User: A glutamate on a helix of the target, a DUF402 domain-containing protein from Bacillota, hydrogen-bonds to the backbone of a 77-residue minibinder.

The target sequence is: MNDFKSQRTVKKFTQKLIAPPDKVFPLLCPTMEYKWIQPWKCQMIFSQSGYAENNCVFKTNFPQDIEPETWIVSQYEQNKTIQFIRFNSSLVIRHNIFLIDNGNSTTDAIIEQTITGLNEKGNKYVEGYTDEAYFEEASILEKVLNYYLKTGEMLKIM

The starting binder is: MKKEFTKDEREFVEEVINRLLKFLSKKSRKKMKKKLKKAKKSGSNDDLLDVLFKVFELVKKETDTYFTFFYLYIAFL

How do they fit together?

Model: That glutamate is target E137, which meets binder T68 and F70. The binder's first helix lies along the target from E132 to the tail around I157, while its fourth reaches target P39, F62 and Q64. All structures and outcomes here are computed, with no laboratory measurement behind them. Each variant is compared with the parent sequence, the best design up to that point.

User: Binder E15, in the first helix, forms a salt bridge with target K143. Is the predicted effect of E15P on affinity positive, negative, or null?

Model: Strongly negative. The model finds no reliable placement for the binder. Proline removes the charge and probably disrupts the helix too.

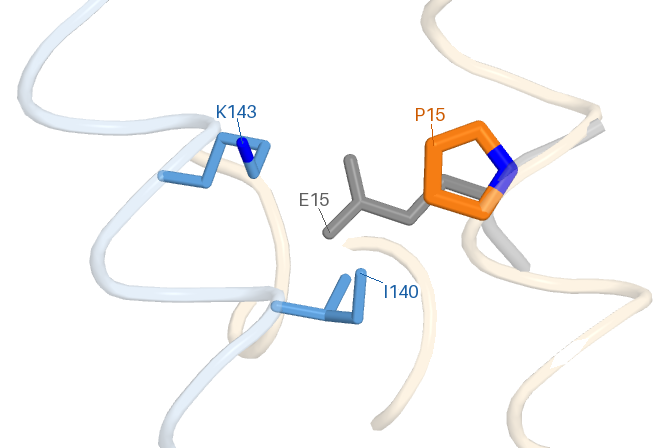
E15P overlaid on the parent's pose near target I140 and K143, with the old side chain gray, the new one orange and target residues blue. Only one of the repeated predictions is pictured each time, with dashes for its possible hydrogen bonds; the text counts only contacts that most of the models share.

User: Further along that helix, F23 rests against target E132, A133 and E136. Does F23N sacrifice predicted binding strength?

Model: Yes, a great deal, and the binding mode becomes uncertain. Small, polar asparagine presumably cannot cover alanine and the glutamates' carbon stems as a ring does.

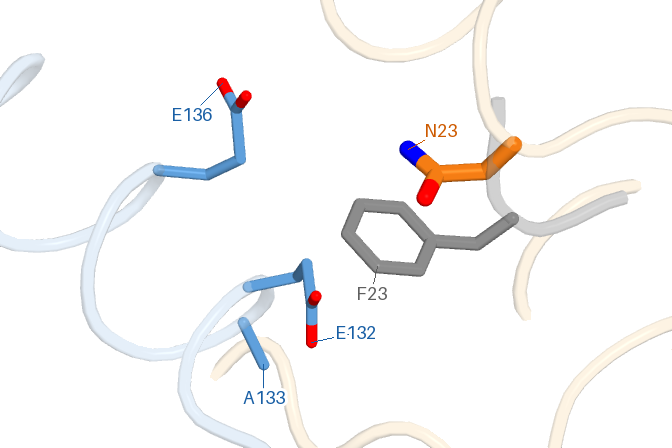
F23N beside target E132, A133 and E136.

User: E15D shortens the partner of target K143, and Y71D replaces a fourth-helix ring that grazes target Q64. How does modelled binding shift, if at all, with both?

Model: It shifts upward, and this variant becomes the parent sequence. D15 keeps the salt bridge and touches target I140, D71 settles against Q64, and binder F76 gains target M158. Shorter side chains may fit more snugly, but neither mutation can be credited alone.

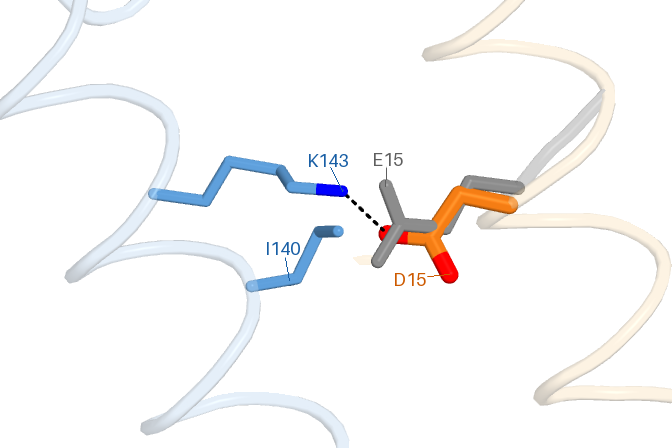
E15D beside target I140 and K143.

User: Binder R19 forms a salt bridge with target E136, hydrogen-bonds to S139 and touches I140. Binder L72 meets target P39, F62 and Q64, and binder Y73 meets target P39 and I157. Is R19M with L72Y and Y73Q likely to harm predicted binding?

Model: Yes, severely, and no dependable complex emerges. Methionine cannot supply arginine's charge, and the fourth helix's packing may suffer too, though the causes cannot be separated.

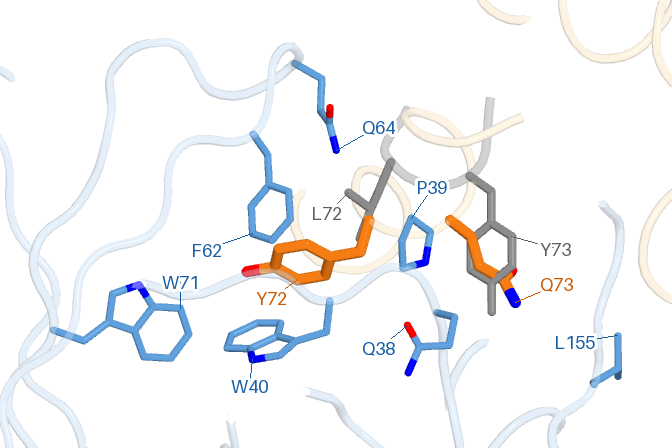
Y73Q and L72Y near target P39, F62 and Q64.

User: Another variant changes R19 and L72 along with F76, which touches target Q38, P39 and M158. What is the predicted effect of R19L, L72E and F76L on affinity?

Model: Strongly negative, again without a trustworthy pose. Leucine gives up R19's polar bonds, and E72 might be repelled by target D65. This says little about any one of the mutations.

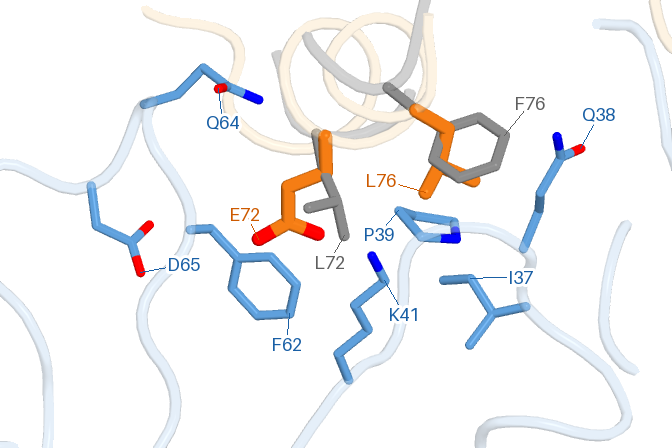
L72E and F76L near target Q38, P39, F62 and D65.

User: In the loop before the fourth helix, F67 covers target A133 and E137. Does F67K cost modelled binding strength?

Model: Yes, heavily. The binder shifts, leaving K67 only brushing target Q64. Binder L49 and F53 meet the target's tail, while binder D8 loses target Y147 and binder E9 loses target K156. The site appears to need nonpolar cover, even beside a glutamate.

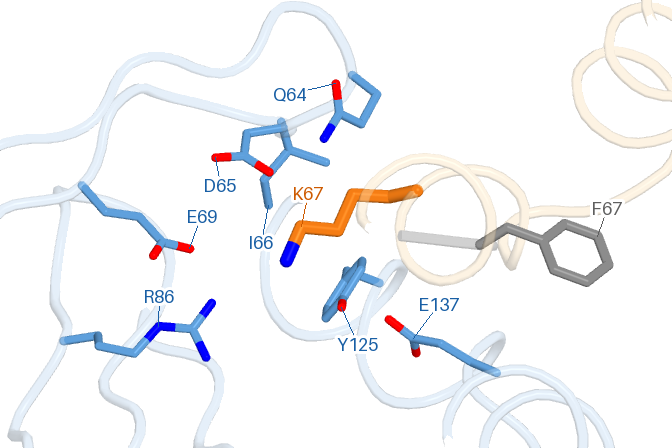
F67K near target Q64, Y125 and E137.

User: Binder F12 nestles among target I140, V144, L155 and I157, and F23 covers the patch around target A133. How does predicted binding shift with F12A and F23R?

Model: Sharply downward, with no credible docking. Alanine probably leaves a hydrophobic hollow unfilled, while arginine replaces a ring that already appears important. Either could be responsible.

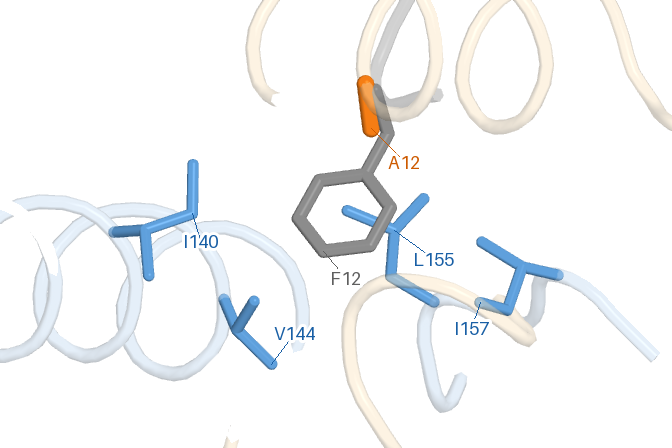
F12A overlaid on the parent's pose among target I140, V144, L155 and I157.

User: Binder Y73 touches target P39 and I157, and the terminal L77 touches target M158. Are Y73W and L77F together expected to harm binding?

Model: Yes, they are likely harmful. W73 additionally reaches target V144 and F77 reaches I157, but binder D8 loses its hydrogen bond to target Y147. The extra bulk may nudge the first helix aside.

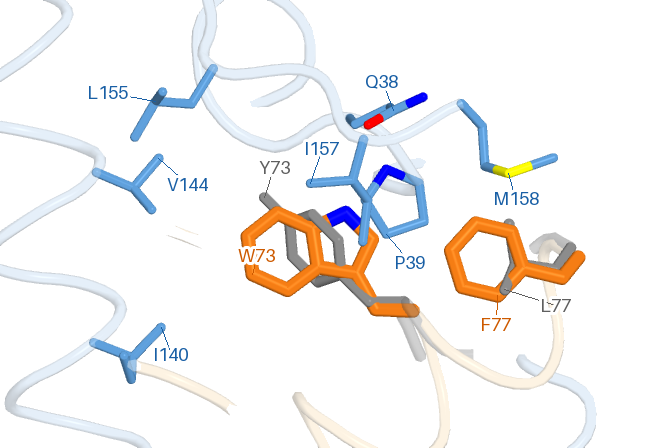
Y73W and L77F near target P39, V144, I157 and M158.

User: Binder D15 pairs with target K143 and touches I140. Binder T68 hydrogen-bonds to target Q64, Y129 and E137. Is the computed effect of D15E with T68G positive, negative, or null?

Model: Negative. E15 touches K143 without a salt bridge, G68 keeps only a backbone bond to E137, and binder R19 loses target S139. Glycine lacks threonine's hydroxyl and may loosen the loop, but the reversal at position 15 could contribute too.

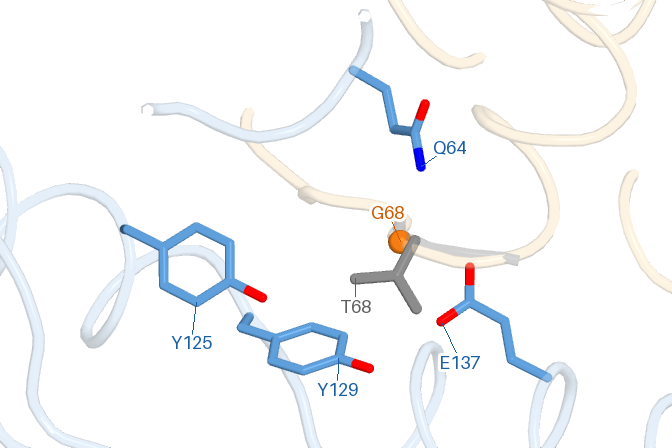
T68G near target Q64, Y125, Y129 and E137.

User: Binder Y66 lies against target Y125, G128 and Y129, with a backbone-to-backbone hydrogen bond to G128. Does Y66H sacrifice predicted strength?

Model: No, strength is roughly preserved, and the parent sequence stays. Histidine loses Y129 but keeps the rest, suggesting that a smaller ring suffices while the backbone bond holds.

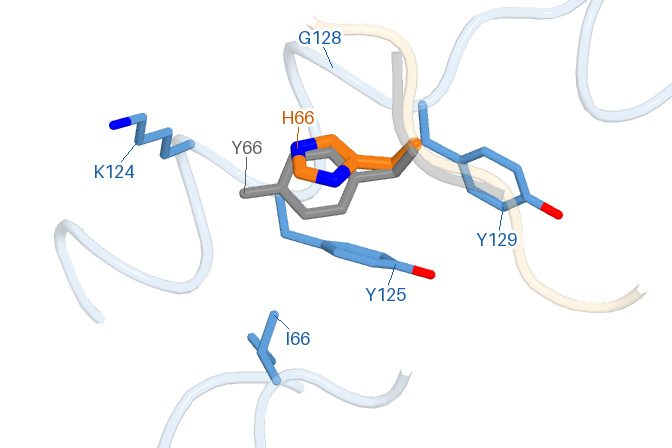
Y66H near target Y125, G128 and Y129.

User: R19 engages target E136, S139 and I140, binder loop residue D64 skims target G128, and L77 touches target M158. Where does modelled binding go with R19K, D64G and L77I?

Model: Downward. K19 keeps the salt bridge but loses S139, G64 has no stable contact, and I77 adds I157. Binder D8 also loses its bond to target Y147. Lysine may be an incomplete substitute for arginine's branched hydrogen-bonding group, though its share is unclear.

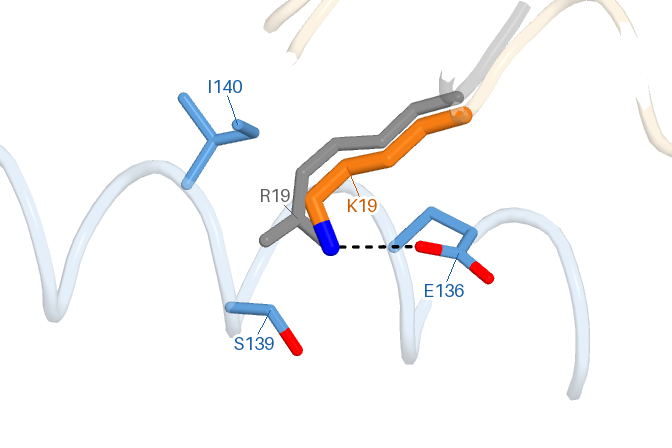
R19K beside target E136, S139 and I140.

User: In the fourth helix, A75 touches target P63. Is A75D likely to hurt predicted binding?

Model: No, it is likely neutral and is not kept. D75 only grazes target P63 and Q64, and binder V13 loses target I157. The position seems peripheral enough to tolerate a charge.

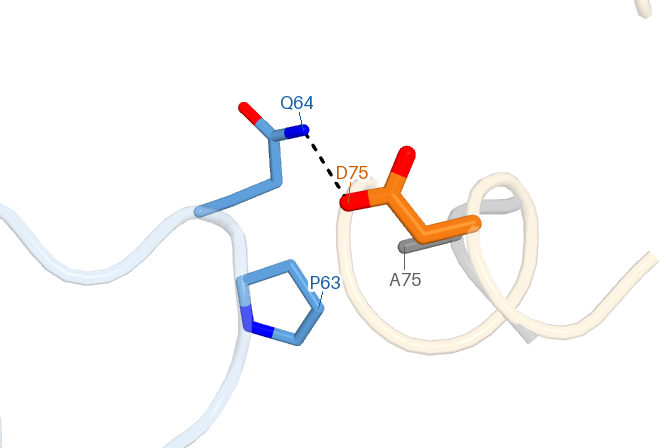
A75D beside target P63 and Q64.

User: Binder F70 lies over target E136, E137 and I140. What effect is F70D predicted to have on affinity?

Model: A strongly negative one, with no convincing bound arrangement. Aspartate removes the nonpolar cover and puts a negative charge beside the glutamates, probably repelling them.

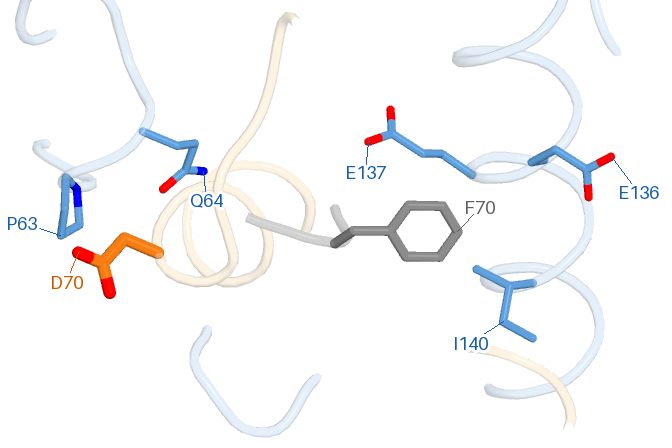
F70D overlaid on the parent's pose near target E136, E137 and I140.

User: R19Y changes the partner of target E136 and S139, and Y73K changes the ring against target P39 and I157. Does the pair sacrifice computed binding strength?

Model: Yes, greatly, and the binder's position is unresolved. Tyrosine cannot form the salt bridge, and lysine brings a charge to nonpolar neighbors. Both are plausible causes.

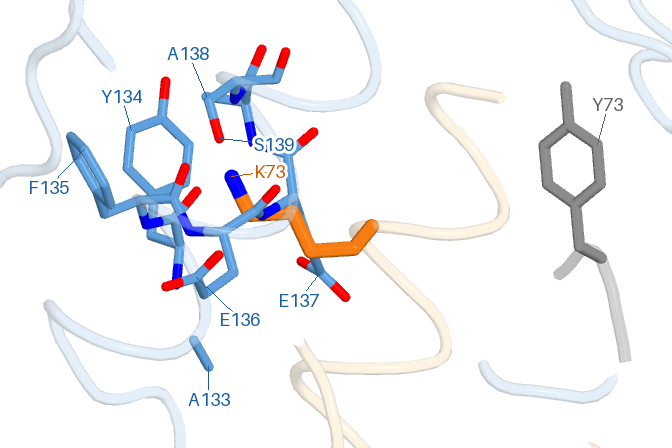
Y73K overlaid on the parent's pose, with target residues A133 through S139.

User: Back at F67, the ring over target A133 and E137, how does predicted binding shift with F67L?

Model: It shifts downward, though less than with lysine. L67 keeps only A133. Binder T68 trades a hydrogen bond with target E137 for one with Y125, and binder D8 loses its bond to target Y147. Nonpolar character seems to help, but the broad ring apparently supports the loop better.

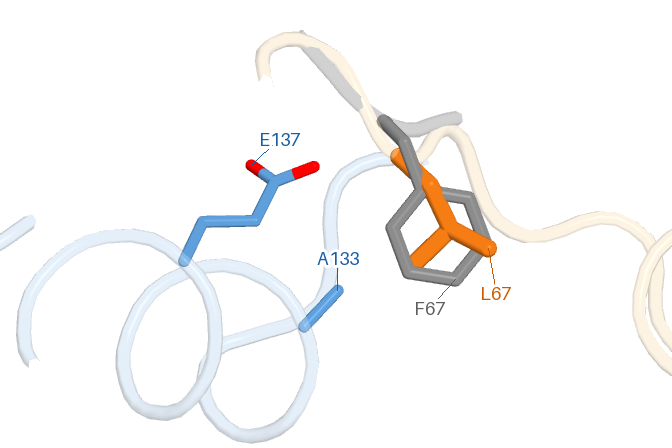
F67L beside target A133 and E137.

User: Binder L72 sits against target P39, F62 and Q64. Is L72R expected to be harmful to binding?

Model: No, it is likely beneficial and joins the parent sequence. R72 keeps P39 and F62 and forms a salt bridge with target D65, despite the like charge of target R86 nearby. Binder Y66, F69 and A75 gain contacts, while F12 and Y73 lose some. Arginine's long stem probably preserves leucine's packing while its tip reaches the acid.

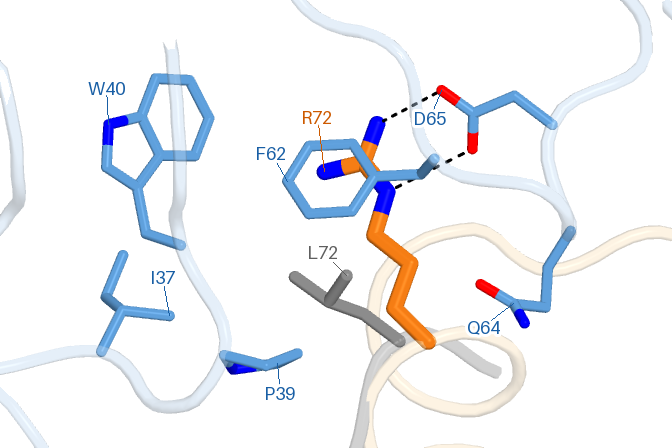
L72R near target P39, F62 and D65.

User: Binder K2 hydrogen-bonds to the backbone of target K156 and touches I157. F23 covers the patch around target A133, and binder D64 skims target G128. Is the predicted effect of K2Y, F23P and D64S positive, negative, or null?

Model: Strongly negative. None of the new residues holds a lasting contact, and binder D8, Y66 and F70 lose interactions as well. Losing F23 is a plausible cause, given F23N, but is not isolated here.

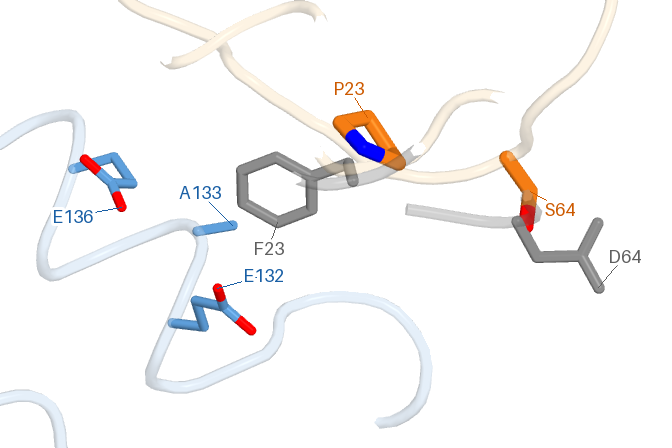
F23P and D64S, with target E132, A133 and E136.

User: With R72 in place, binder A75 touches target Q64. Does A75D now sacrifice modelled strength?

Model: No, strength is about the same, so A75 stays. D75 hydrogen-bonds to Q64. Binder K22 gains contact with target E136, and target P39 touches binder Y73 instead of R72. An exposed hydrogen bond may gain little over bonding to water.

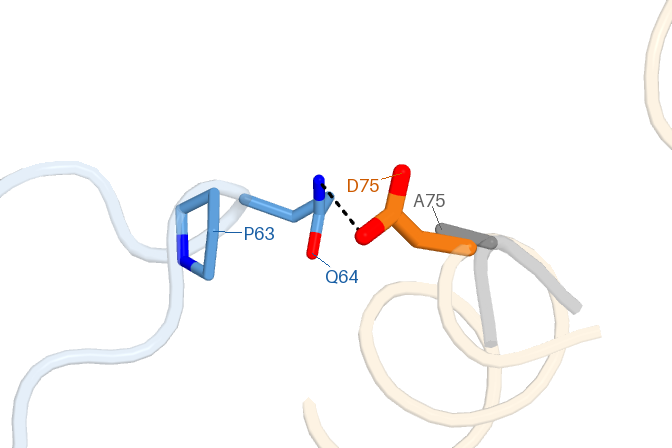
A75D near target P63 and Q64.

User: Binder E9 touches target K156 and I157, Y73 touches I157, and F76 touches Q38, P39 and M158. How does predicted binding shift with E9G, Y73F and F76L?

Model: Upward, and all three are kept. G9 hardly meets the target's tail, F73 retains I157, and L76 retains Q38 and P39. Binder F5 gains target M158, and binder T6 hydrogen-bonds to the backbones of target K156 and I157. Binder V16 loses target I140, and R72 is no longer close to target R86. Smaller side chains may let the tail approach, though no single mutation is isolated.

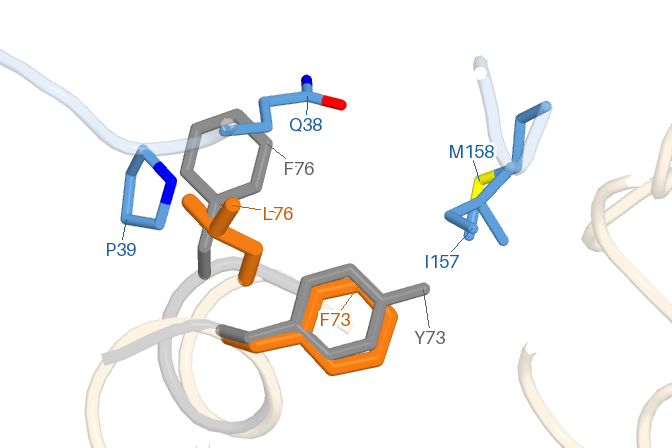
F76L and Y73F near target Q38, P39, I157 and M158.

User: Which design is best overall?

Model: This last variant, carrying E9G, E15D, Y71D, L72R, Y73F and F76L. It is predicted to bind far better than the starting binder, with a confidently modelled interface.

Its sequence is: MKKEFTKDGREFVEDVINRLLKFLSKKSRKKMKKKLKKAKKSGSNDDLLDVLFKVFELVKKETDTYFTFFDRFIALL

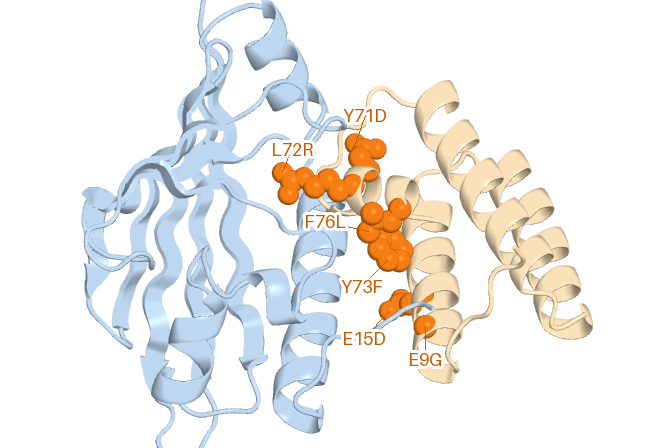
The final complex, with the target pale blue, the binder pale orange and side chains that differ from the start as orange spheres.

User: What does this target want from a binder?

Model: The predictions favor aromatic cover along the target helix from E132 to I140. Binder F23, F67 and F70 each suffer when replaced alone. Binder F12 fills the hydrophobic hollow by target V144, although its evidence comes from a paired change. Target E137 takes hydrogen bonds from the backbone of binder residues 68 to 70 and from T68's hydroxyl.

Around that core, they favor matched charges: binder D15 for target K143, binder R19 for target E136 and S139, and binder R72 for target D65. Every variant replacing R19 fares worse, though always with other mutations. Near the target's tail, the best design has moderately sized nonpolar residues at binder positions 73, 76 and 77, plus backbone bonding through T6. Binder positions 66 and 75 tolerate the substitutions tried.

The predictions disfavor proline in the first helix, polar or charged replacements for the core phenylalanines, and enlarging positions 73 and 77 together. They also caution against disturbing the bond from binder D8 to target Y147, whose loss accompanies several weaker variants.